# Nanobody changes at a helical face of ATP synthase subunit delta

Glu63 stands out on this site: an acidic side chain on a helix, with the nonpolar residues Val60, Ile64 and Met67 close by in sequence. It belongs to the target, ATP synthase subunit delta from a Holophagales bacterium (the sequence may be a single domain). This subunit helps hold the two halves of ATP synthase together.

The binder is a nanobody, numbered sequentially along the chain shown. In the starting model, CDR2 residues Gly53, Thr54 and Asn57 hydrogen-bond to target Glu63. Binder Phe59 packs on target Val40, Leu43 and Met46, while CDR3 residue Leu99 lies against target Glu35, Ala36 and Val39. Binder Asp62 forms a salt bridge with target Arg42.

Structures and effects alike are computed from modelled interfaces; none is measured by experiment. Each variant is compared with the incumbent, the best design so far.

Target sequence: MIYRYARPYAQALMGAAGSLEVAQATRDELTAFAEAMRVVPRLGRMASNPGVPPATKRAVVDEIAGMQGAGALAQRMLRLLLDNYRLVHLPAILEAIDELLDRAHGVVSATVTAAEELDEEQRARLERALEQLSGAEVRLEARVDPSLIGGFVAQFGSYRYDASVRGQLAVLESRLTTESATAAAEA

Starting nanobody: QVQLQESGGGLVQPGGSLRLSCAASGREFRIILMSWFRQAPGKEREFVAVALGTEANSFYADSVQGRFTVSRDDAKNTVYLQMNSLKPEDTAVYYCAILVSRGSSSATLYWGQGTQVTVSA

Modelled complex:
Amino acid sequence: MIYRYARPYAQALMGAAGSLEVAQATRDELTAFAEAMRVVPRLGRMASNPGVPPATKRAVVDEIAGMQGAGALAQRMLRLLLDNYRLVHLPAILEAIDELLDRAHGVVSATVTAAEELDEEQRARLERALEQLSGAEVRLEARVDPSLIGGFVAQFGSYRYDASVRGQLAVLESRLTTESATAAAEA
Amino acid sequence: QVQLQESGGGLVQPGGSLRLSCAASGREFRIILMSWFRQAPGKEREFVAVALGTEANSFYADSVQGRFTVSRDDAKNTVYLQMNSLKPEDTAVYYCAILVSRGSSSATLYWGQGTQVTVSA
């Protein structure tokens, strides 16, 4: 939906930035502008209103960007979005930028659900293990689910690794059922 | 942290005027937006006005356009709301809202405690 139109703008920003540092800084500046639109929803309505002269729209956007200290790339991106009636989609564009920044950093997001809260040492060991398994830097989000009984379940990308006590009990039960069926057939 | 102090509210008859002010103080910060909101009893908080550096670029809710004027004094970190031709429907608690930046971080919104404006005969 709206997100599939956001990606070309995010890709344009990444290309125009020329470095990861500039892309990150520009992303932060665009986020500050998005917060201004959240505070004053009339900014988005003004930007989307064809009855407002384009010069008036640009003057307001330029003044806000200037007050926040936005750099040249952020200002050019805001003008591009304004001129194409996409300024109200800035939050979705920022999400797309974040995805591209994560990929450029070689970061893979992982969700780990554990039976008990992980302490710092357990978290660090798990991050290192997942990084070795995936071959990439891992951003870990931890959750607690006591129904696991013990251990953890890790999910990243299309992979799911179940090292919980609940999961091990389910595997053992399946093996006993399968082995019984196999023994009966051989007999 | 940023602290906001509103003043200037009160009781006034229909057709009268009030001038609200809101001063921001605290550690070093850069102000992005200075705005006014209001909340009447039983209603949601609504936008009233936003002050930009160029007064011609400031804008207002339709219900107050032509009667209210917003301005800012950046040297004092203060926003003003001049309210003329007041009507009973302008009765509300008026809040200033100031969006600030600290360095390269994302912006933070601060709200004042509010000042009561009452318009009645």

## p.Leu109Val

Problem: Leu109, in CDR3, packs on target Val39. What does a shorter nonpolar side chain do here?

Solution: Predicted affinity is higher, and Val109 is carried forward. It still packs on Val39. Elsewhere, binder Arg30 trades its packing on target Gln68 for a side-chain hydrogen bond to the backbone of target Met67, and binder Leu99 loses Val39. These mixed shifts don't clearly explain the gain.

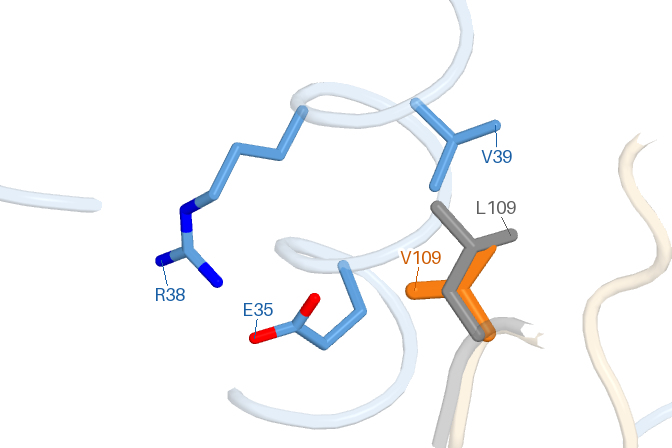
Close-up of p.Leu109Val, with the old side chain in gray, the new one in orange and target residues Glu35, Arg38 and Val39 in blue. In every panel, a dashed line is a polar contact in that particular model; only those that persist from model to model count as bonds in the text.

## p.Asn57Phe + p.Arg102Ser

Problem: Asn57, in CDR2, packs on target Ala59 and Val60 and hydrogen-bonds to Glu63. Arg102, in CDR3, has no lasting target contact. Can the first become aromatic while the second becomes small and neutral?

Solution: Predicted affinity is far lower, so the incumbent stays. The model no longer places this variant reliably, leaving no new contacts to read. Losing the polar partner of Glu63 may contribute, but the two changes can't be separated.

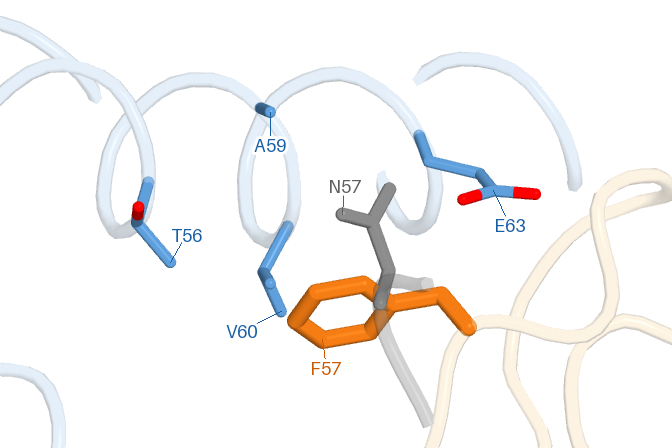
Close-up of p.Asn57Phe laid onto the earlier design's pose, with target residues Thr56, Ala59, Val60 and Glu63.

## p.Gly53Lys + p.Asn57His + p.Ser101Val

Problem: Gly53 makes a backbone hydrogen bond to target Glu63. Asn57 bonds to the same residue through its side chain and packs on Ala59 and Val60. Ser101, in CDR3, only grazes target Gln68. What if they become lysine, histidine and valine?

Solution: Together they give higher predicted affinity, and all three are carried forward. Lys53 keeps the backbone bond and adds packing on Glu63 and Met67. His57 preserves the contacts of Asn57, and Val101 still only grazes Gln68. A positive lysine beside an acidic glutamate is a plausible help, though the variant doesn't isolate it.

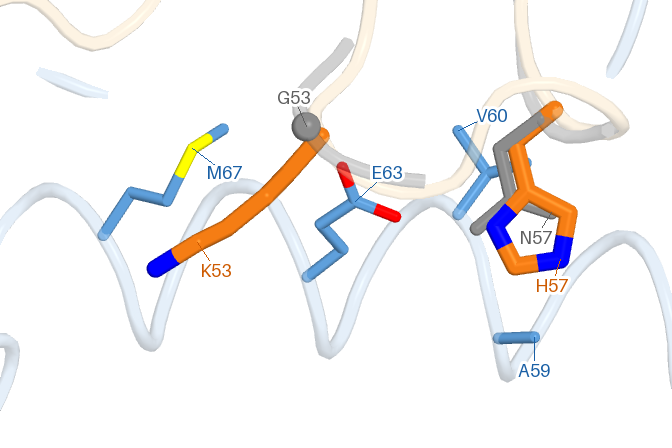
Close-up of p.Gly53Lys and p.Asn57His, with target residues Ala59, Val60, Glu63 and Met67.

## p.Leu52Met + p.Val100Thr + p.Ser106Ile

Problem: Leu52, in CDR2, packs on target Val60 and Ile64. The CDR3 residues Val100 and Ser106 have no lasting target contact. Does anything change when they become methionine, threonine and isoleucine?

Solution: This variant has higher predicted affinity and becomes the incumbent with all three changes. Met52 keeps Ile64 but exchanges Val60 for Glu63, while Thr100 and Ile106 remain without lasting contacts. Binder Ile32 also loses target Met67. The contacts leave the improvement unexplained.

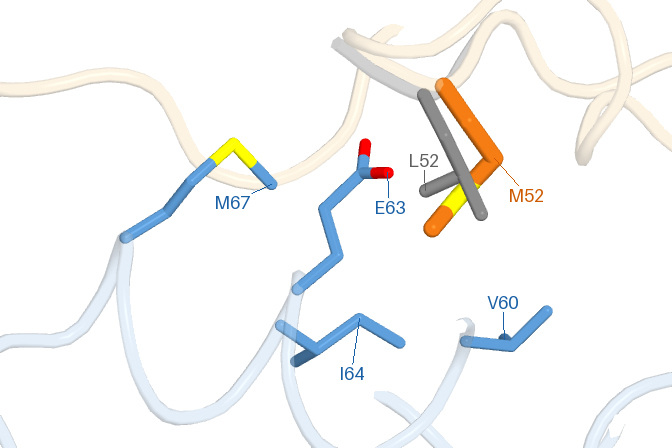
Close-up of p.Leu52Met, with target residues Val60, Glu63, Ile64 and Met67.

## p.Ile32Val + p.Ser105Gly + p.Ala107Pro

Problem: Ile32, in CDR1, packs on target Gln68. In CDR3, Ser105 packs on Asp28 and Glu29, and Ala107 on Ala32 and Glu35. How do a trimmed residue 32, a glycine and a proline fare?

Solution: Predicted affinity is lower, and none of the changes is kept. Val32 and Pro107 hold the old contacts, but Gly105 makes only slight contact with Asp28 and Ala32. Neighboring binder Ser104 loses its hydrogen bond to Glu29. Glycine's missing side chain may be part of the cause, though the changes came together.

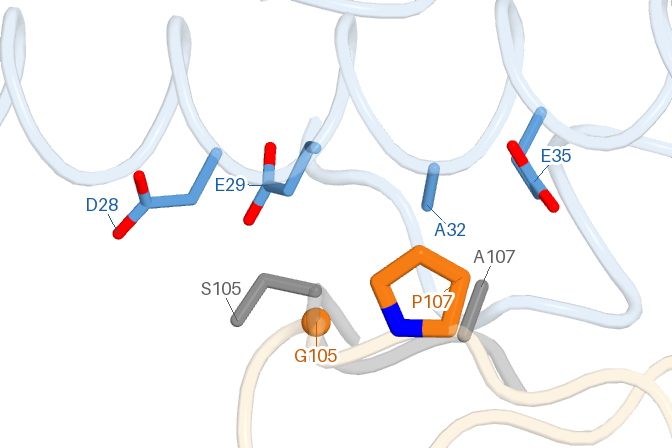
Close-up of p.Ser105Gly and p.Ala107Pro, with target residues Asp28, Glu29, Ala32 and Glu35.

## p.His57Phe + p.Val109Leu

Problem: His57 packs on target Ala59 and Val60 and hydrogen-bonds to Glu63; Val109 packs on Glu35 and Val39. What happens when residue 57 becomes a nonpolar aromatic and residue 109 returns to leucine?

Solution: Predicted affinity is higher, so Phe57 and Leu109 join the incumbent. Phe57 gives up the Glu63 bond but packs on Thr56 as well as Ala59 and Val60. Leu109 retains Val39 alone. Wider nonpolar packing at 57 may outweigh the lost bond, although the pair doesn't separate the two effects. Phenylalanine at 57 is therefore not ruled out by its earlier appearance beside Ser102.

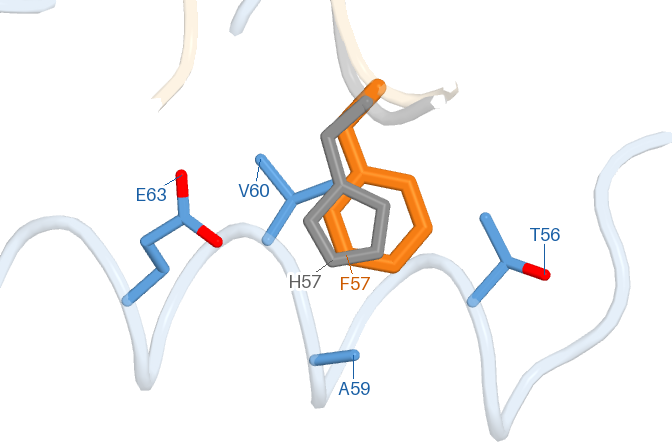
Close-up of p.His57Phe, with target residues Thr56, Ala59, Val60 and Glu63.

## p.Leu33Gly + p.Ser104Ala + p.Ala107Thr

Problem: Leu33, in CDR1, packs on target Ala36, Val39 and Val40. Ser104 hydrogen-bonds to Glu29 through its side chain and to Gln68 through its backbone, and also packs on Gly69. Ala107 lies against Ala32 and Glu35. Can all three be replaced?

Solution: Not in this combination: predicted affinity is far lower, and the incumbent is unchanged. No dependable placement remains from which to read contacts. Gly33 lacks a nonpolar side chain and Ala104 lacks the serine hydroxyl, so either could matter, but neither can be singled out.

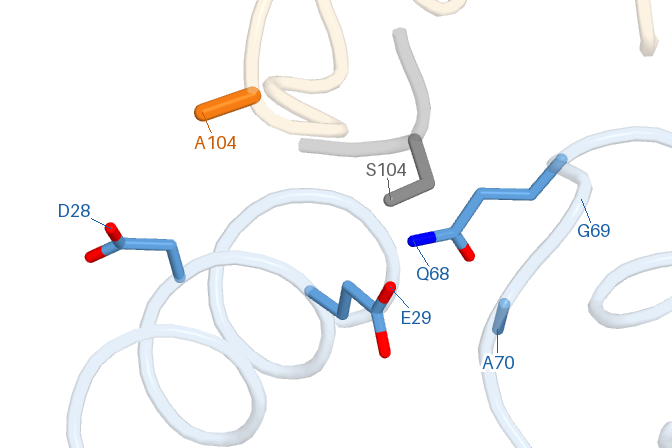
Close-up of p.Ser104Ala laid onto the earlier design's pose, with target residues Asp28, Glu29, Gln68, Gly69 and Ala70.

## p.Thr54Lys

Problem: Thr54, in CDR2, hydrogen-bonds to target Glu63 through both backbone and side chain. Would a positive charge serve better?

Solution: Predicted affinity is about the same, and Thr54 stays. Lys54 keeps only the backbone bond. Its charge suits an acidic neighbor in principle, which may offset the lost side-chain bond.

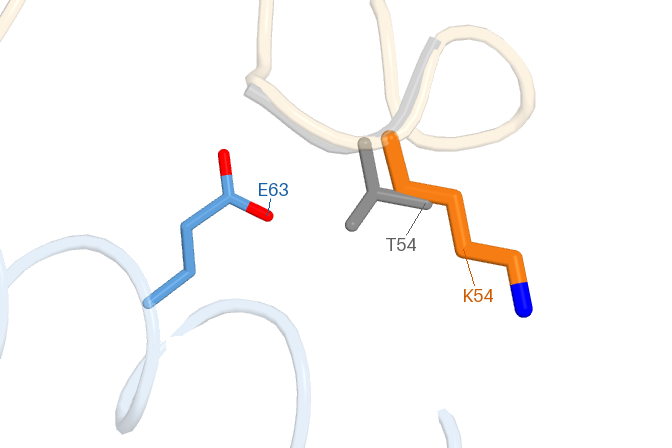
Close-up of p.Thr54Lys, with target residue Glu63.

## p.Ile32Leu + p.Leu33Phe + p.Ser105Ala

Problem: Ile32 packs on target Gln68, Leu33 on Ala36, Val39 and Val40, and Ser105 on Asp28 and Glu29. Does reshaping the nonpolar pair in CDR1, with alanine at 105, help?

Solution: The variant comes out with lower predicted affinity and is set aside. Yet Leu32 adds Ile64 and Met67, Phe33 adds Ile64, and Ala105 keeps both of its contacts. More contacts don't bring a gain here, and the contacts don't say why.

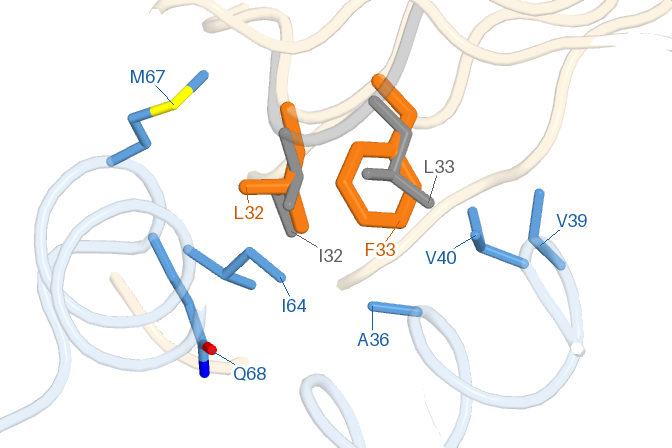
Close-up of p.Ile32Leu and p.Leu33Phe, with target residues Ala36, Val39, Val40, Ile64, Met67 and Gln68.

## p.Thr54Ile + p.Phe57Leu

Problem: Thr54 bonds to target Glu63 through backbone and side chain, and Phe57 packs on Thr56, Ala59 and Val60. Can both positions carry branched, nonpolar side chains?

Solution: Predicted affinity is essentially unchanged, so the incumbent remains. Ile54 keeps the backbone bond alone, and Leu57 keeps Ala59 and Val60 but not Thr56. Leucine is still large and nonpolar, which may be enough at 57.

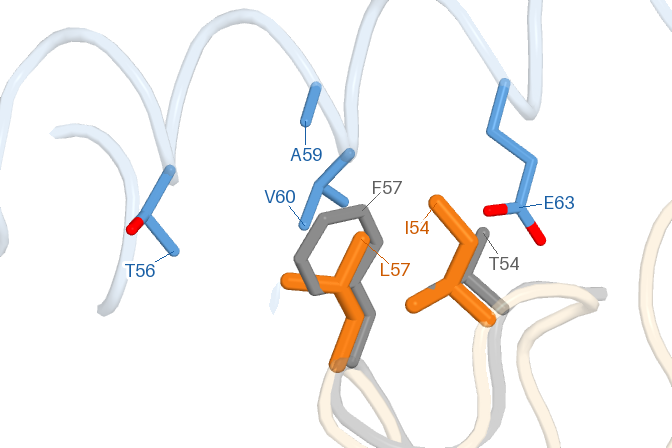
Close-up of p.Thr54Ile and p.Phe57Leu, with target residues Thr56, Ala59, Val60 and Glu63.

## p.Phe57Ala

Problem: Phe57 packs on target Thr56, Ala59 and Val60. How much of that side chain is needed?

Solution: With alanine, predicted affinity is lower, and Phe57 is retained. Ala57 merely grazes Val60. Since this is the only change, the loss belongs to position 57; the likely reason is that alanine is too small to cover the nonpolar patch.

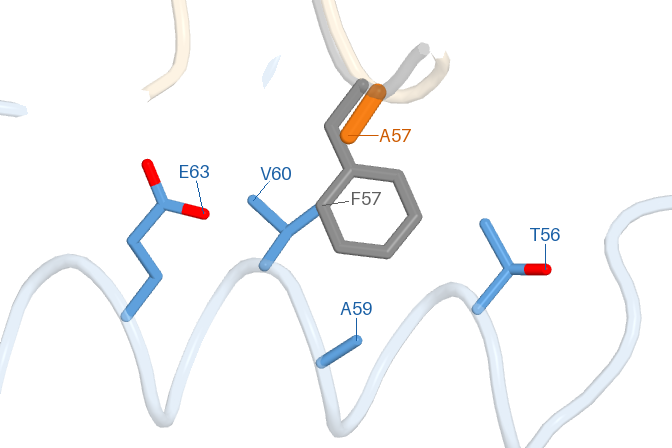
Close-up of p.Phe57Ala, with target residues Thr56, Ala59, Val60 and Glu63.

## p.Leu33Phe + p.Val101Ile + p.Leu109Ile

Problem: Leu33 packs on target Ala36, Val39 and Val40, Val101 on Gln68, and Leu109 on Val39. All three replacements are nonpolar. Is that enough to preserve the fit?

Solution: Predicted affinity is far lower, and the incumbent keeps its place. The binder can't be positioned with any certainty, so its contacts are unknown. Changes in size and shape may disturb the packing, but no single replacement can be blamed.

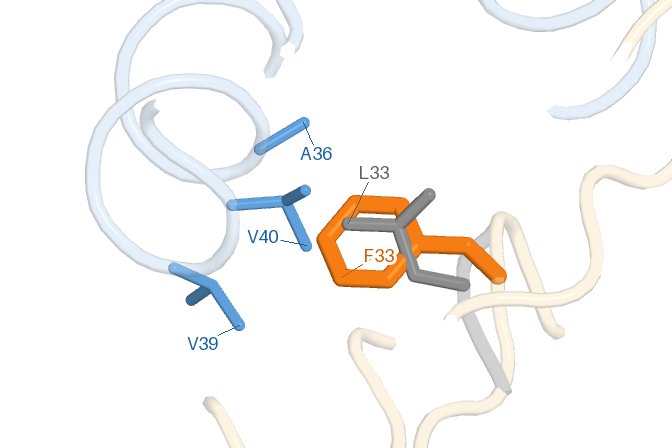
Close-up of p.Leu33Phe laid onto the earlier design's pose, with target residues Ala36, Val39 and Val40.

## p.Leu33Ile

Problem: Leu33 packs on target Ala36, Val39 and Val40. What does isoleucine, equally nonpolar but differently branched, do on its own?

Solution: Predicted affinity barely moves, and Leu33 stays. Ile33 holds Ala36 and Val40 but loses Val39. Similar size and polarity probably explain the tolerance.

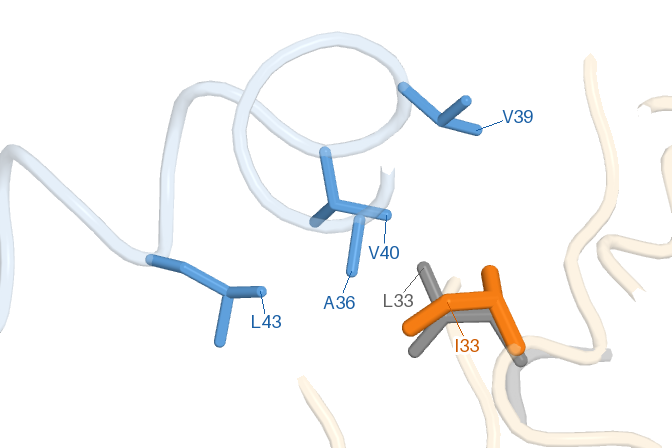
Close-up of p.Leu33Ile, with target residues Ala36, Val39, Val40 and Leu43.

## p.Val50Phe + p.Thr54His + p.Ser105Met

Problem: Val50, in CDR2, packs on target Val40. Thr54 bonds twice to Glu63, and Ser105 packs on Asp28 and Glu29. Is there room for three larger side chains?

Solution: Predicted affinity is far lower, and no change is adopted. Phe50 adds Ile64, His54 retains both kinds of bond, and Met105 keeps its neighbors. Binder Ser104 loses its backbone bond to Gln68. Added bulk may strain the fit, but the contacts alone don't account for so large a drop.

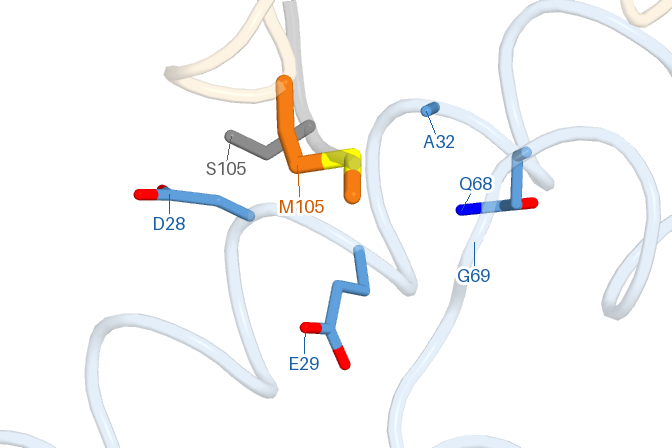
Close-up of p.Ser105Met, with target residues Asp28, Glu29, Ala32, Gln68 and Gly69.

## p.Phe59Gly + p.Val101Asn

Problem: Phe59, in CDR2, packs on target Leu43 and Met46, while Val101 packs on Gln68. Can a polar residue at 101 make up for removing the aromatic ring at 59?

Solution: Predicted affinity is lower, so both original residues remain. Gly59 barely meets Arg42, whereas the Asn101 side chain hydrogen-bonds to the backbone of Gln68. Binder Ser104 also loses its contacts with Glu29. Losing nonpolar cover over Leu43 and Met46 is a likely factor, though not an isolated one.

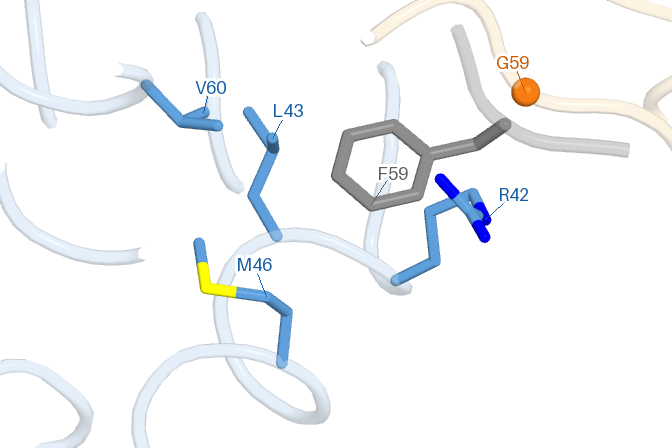
Close-up of p.Phe59Gly, with target residues Arg42, Leu43, Met46 and Val60.

## p.Arg30Met + p.Phe59Leu + p.Leu109Asp

Problem: Arg30, in CDR1, uses its side chain to hydrogen-bond to the backbone of target Gln68. Phe59 packs on Leu43 and Met46, and Leu109 on Val39. What follows from losing one charge, one ring and one nonpolar contact?

Solution: Predicted affinity is far lower, leaving the incumbent in place. The modelled position is too uncertain to yield contacts. A charged aspartate is a poor match for nonpolar Val39, which may contribute, but the other two changes could too.

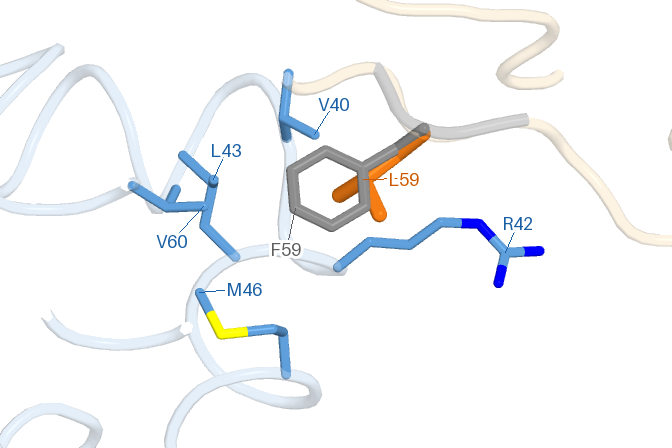
Close-up of p.Phe59Leu laid onto the earlier design's pose, with target residues Val40, Arg42, Leu43, Met46 and Val60.

## p.Val50Leu + p.Phe59Ser + p.Leu99Asn

Problem: Val50 packs on target Val40, Phe59 on Leu43 and Met46, and Leu99 on Glu35 and Ala36. Can two of these nonpolar positions turn polar while residue 50 grows?

Solution: Predicted affinity is again far lower, and all three residues stay as they were. No trustworthy set of contacts emerges. Polar serine and asparagine probably suit the nonpolar surface less well, but their shares can't be separated.

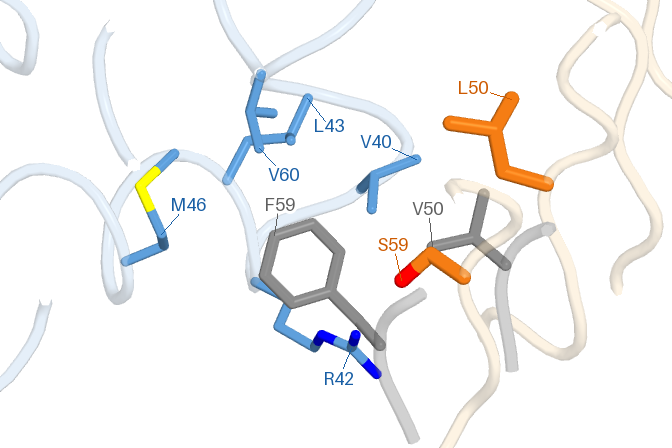
Close-up of p.Val50Leu and p.Phe59Ser, with target residues Val40, Arg42, Leu43, Met46 and Val60.

## p.Met52Phe + p.Ser104Gly

Problem: Met52 packs on target Glu63 and Ile64. Ser104 bonds to Glu29 through its side chain and to Gln68 through its backbone. Does a ring at 52 compensate for a bare glycine at 104?

Solution: Predicted affinity is lower, and the incumbent stands. Phe52 adds Leu43 and Val60, but Gly104 keeps only the backbone bond to Gln68. Binder Arg30 loses its bond there as well. The missing serine side chain may explain part of the loss.

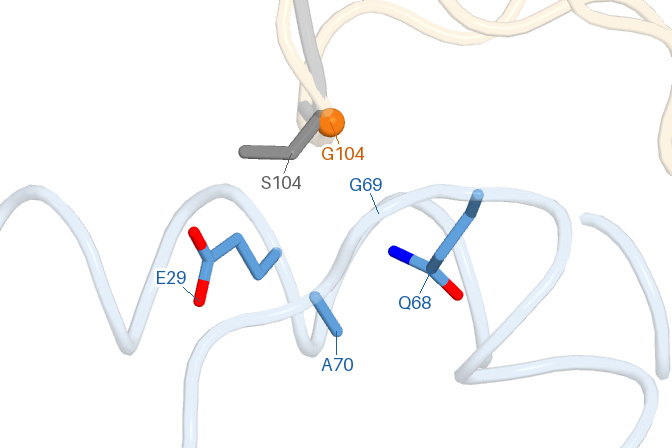
Close-up of p.Ser104Gly, with target residues Glu29, Gln68, Gly69 and Ala70.

## The final design

The best design overall is the incumbent that gained Phe57 and Leu109. Relative to the start it carries p.Leu52Met + p.Gly53Lys + p.Asn57Phe + p.Val100Thr + p.Ser101Val + p.Ser106Ile, with residue 109 back to leucine. Its predicted affinity is far higher than the starting design's.

Final nanobody: QVQLQESGGGLVQPGGSLRLSCAASGREFRIILMSWFRQAPGKEREFVAVAMKTEAFSFYADSVQGRFTVSRDDAKNTVYLQMNSLKPEDTAVYYCAILTVRGSSIATLYWGQGTQVTVSA

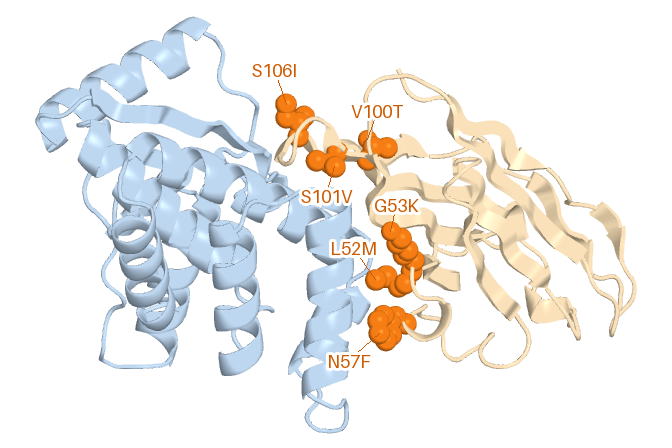
The whole final complex, with the target in pale blue, the binder in pale orange and the side chains that differ from the start as orange spheres.

## What this target wants from a binder

The predictions favor a nonpolar core with polar contacts around it. Position 57 gives the clearest lesson: a large nonpolar side chain suits target Ala59 and Val60, and alanine is too little. Position 33 accepts leucine or isoleucine; glycine and phenylalanine appear only in weaker combinations.

Phe59 is best kept over target Leu43 and Met46, since glycine, leucine and serine all accompany losses, though never alone. Val50 and Leu99 also look worth keeping, with the same doubt. At 109, leucine and valine both occur in improved designs, while isoleucine and aspartate occur only in much weaker ones.

Near target Glu63, the predictions favor Lys53 and Met52 as parts of successful groups. Position 54 is more forgiving: lysine alone changes little, and the backbone bond persists in every variant whose contacts can be read.

Toward target Glu29 and Gln68, Ser104 and Arg30 offer polar contacts worth preserving, and small Ser105 has no better replacement so far. The predictions advise against stripping these side chains, placing polar groups on the nonpolar core, or changing several core residues at once. Extra contacts alone are no guarantee of a better design.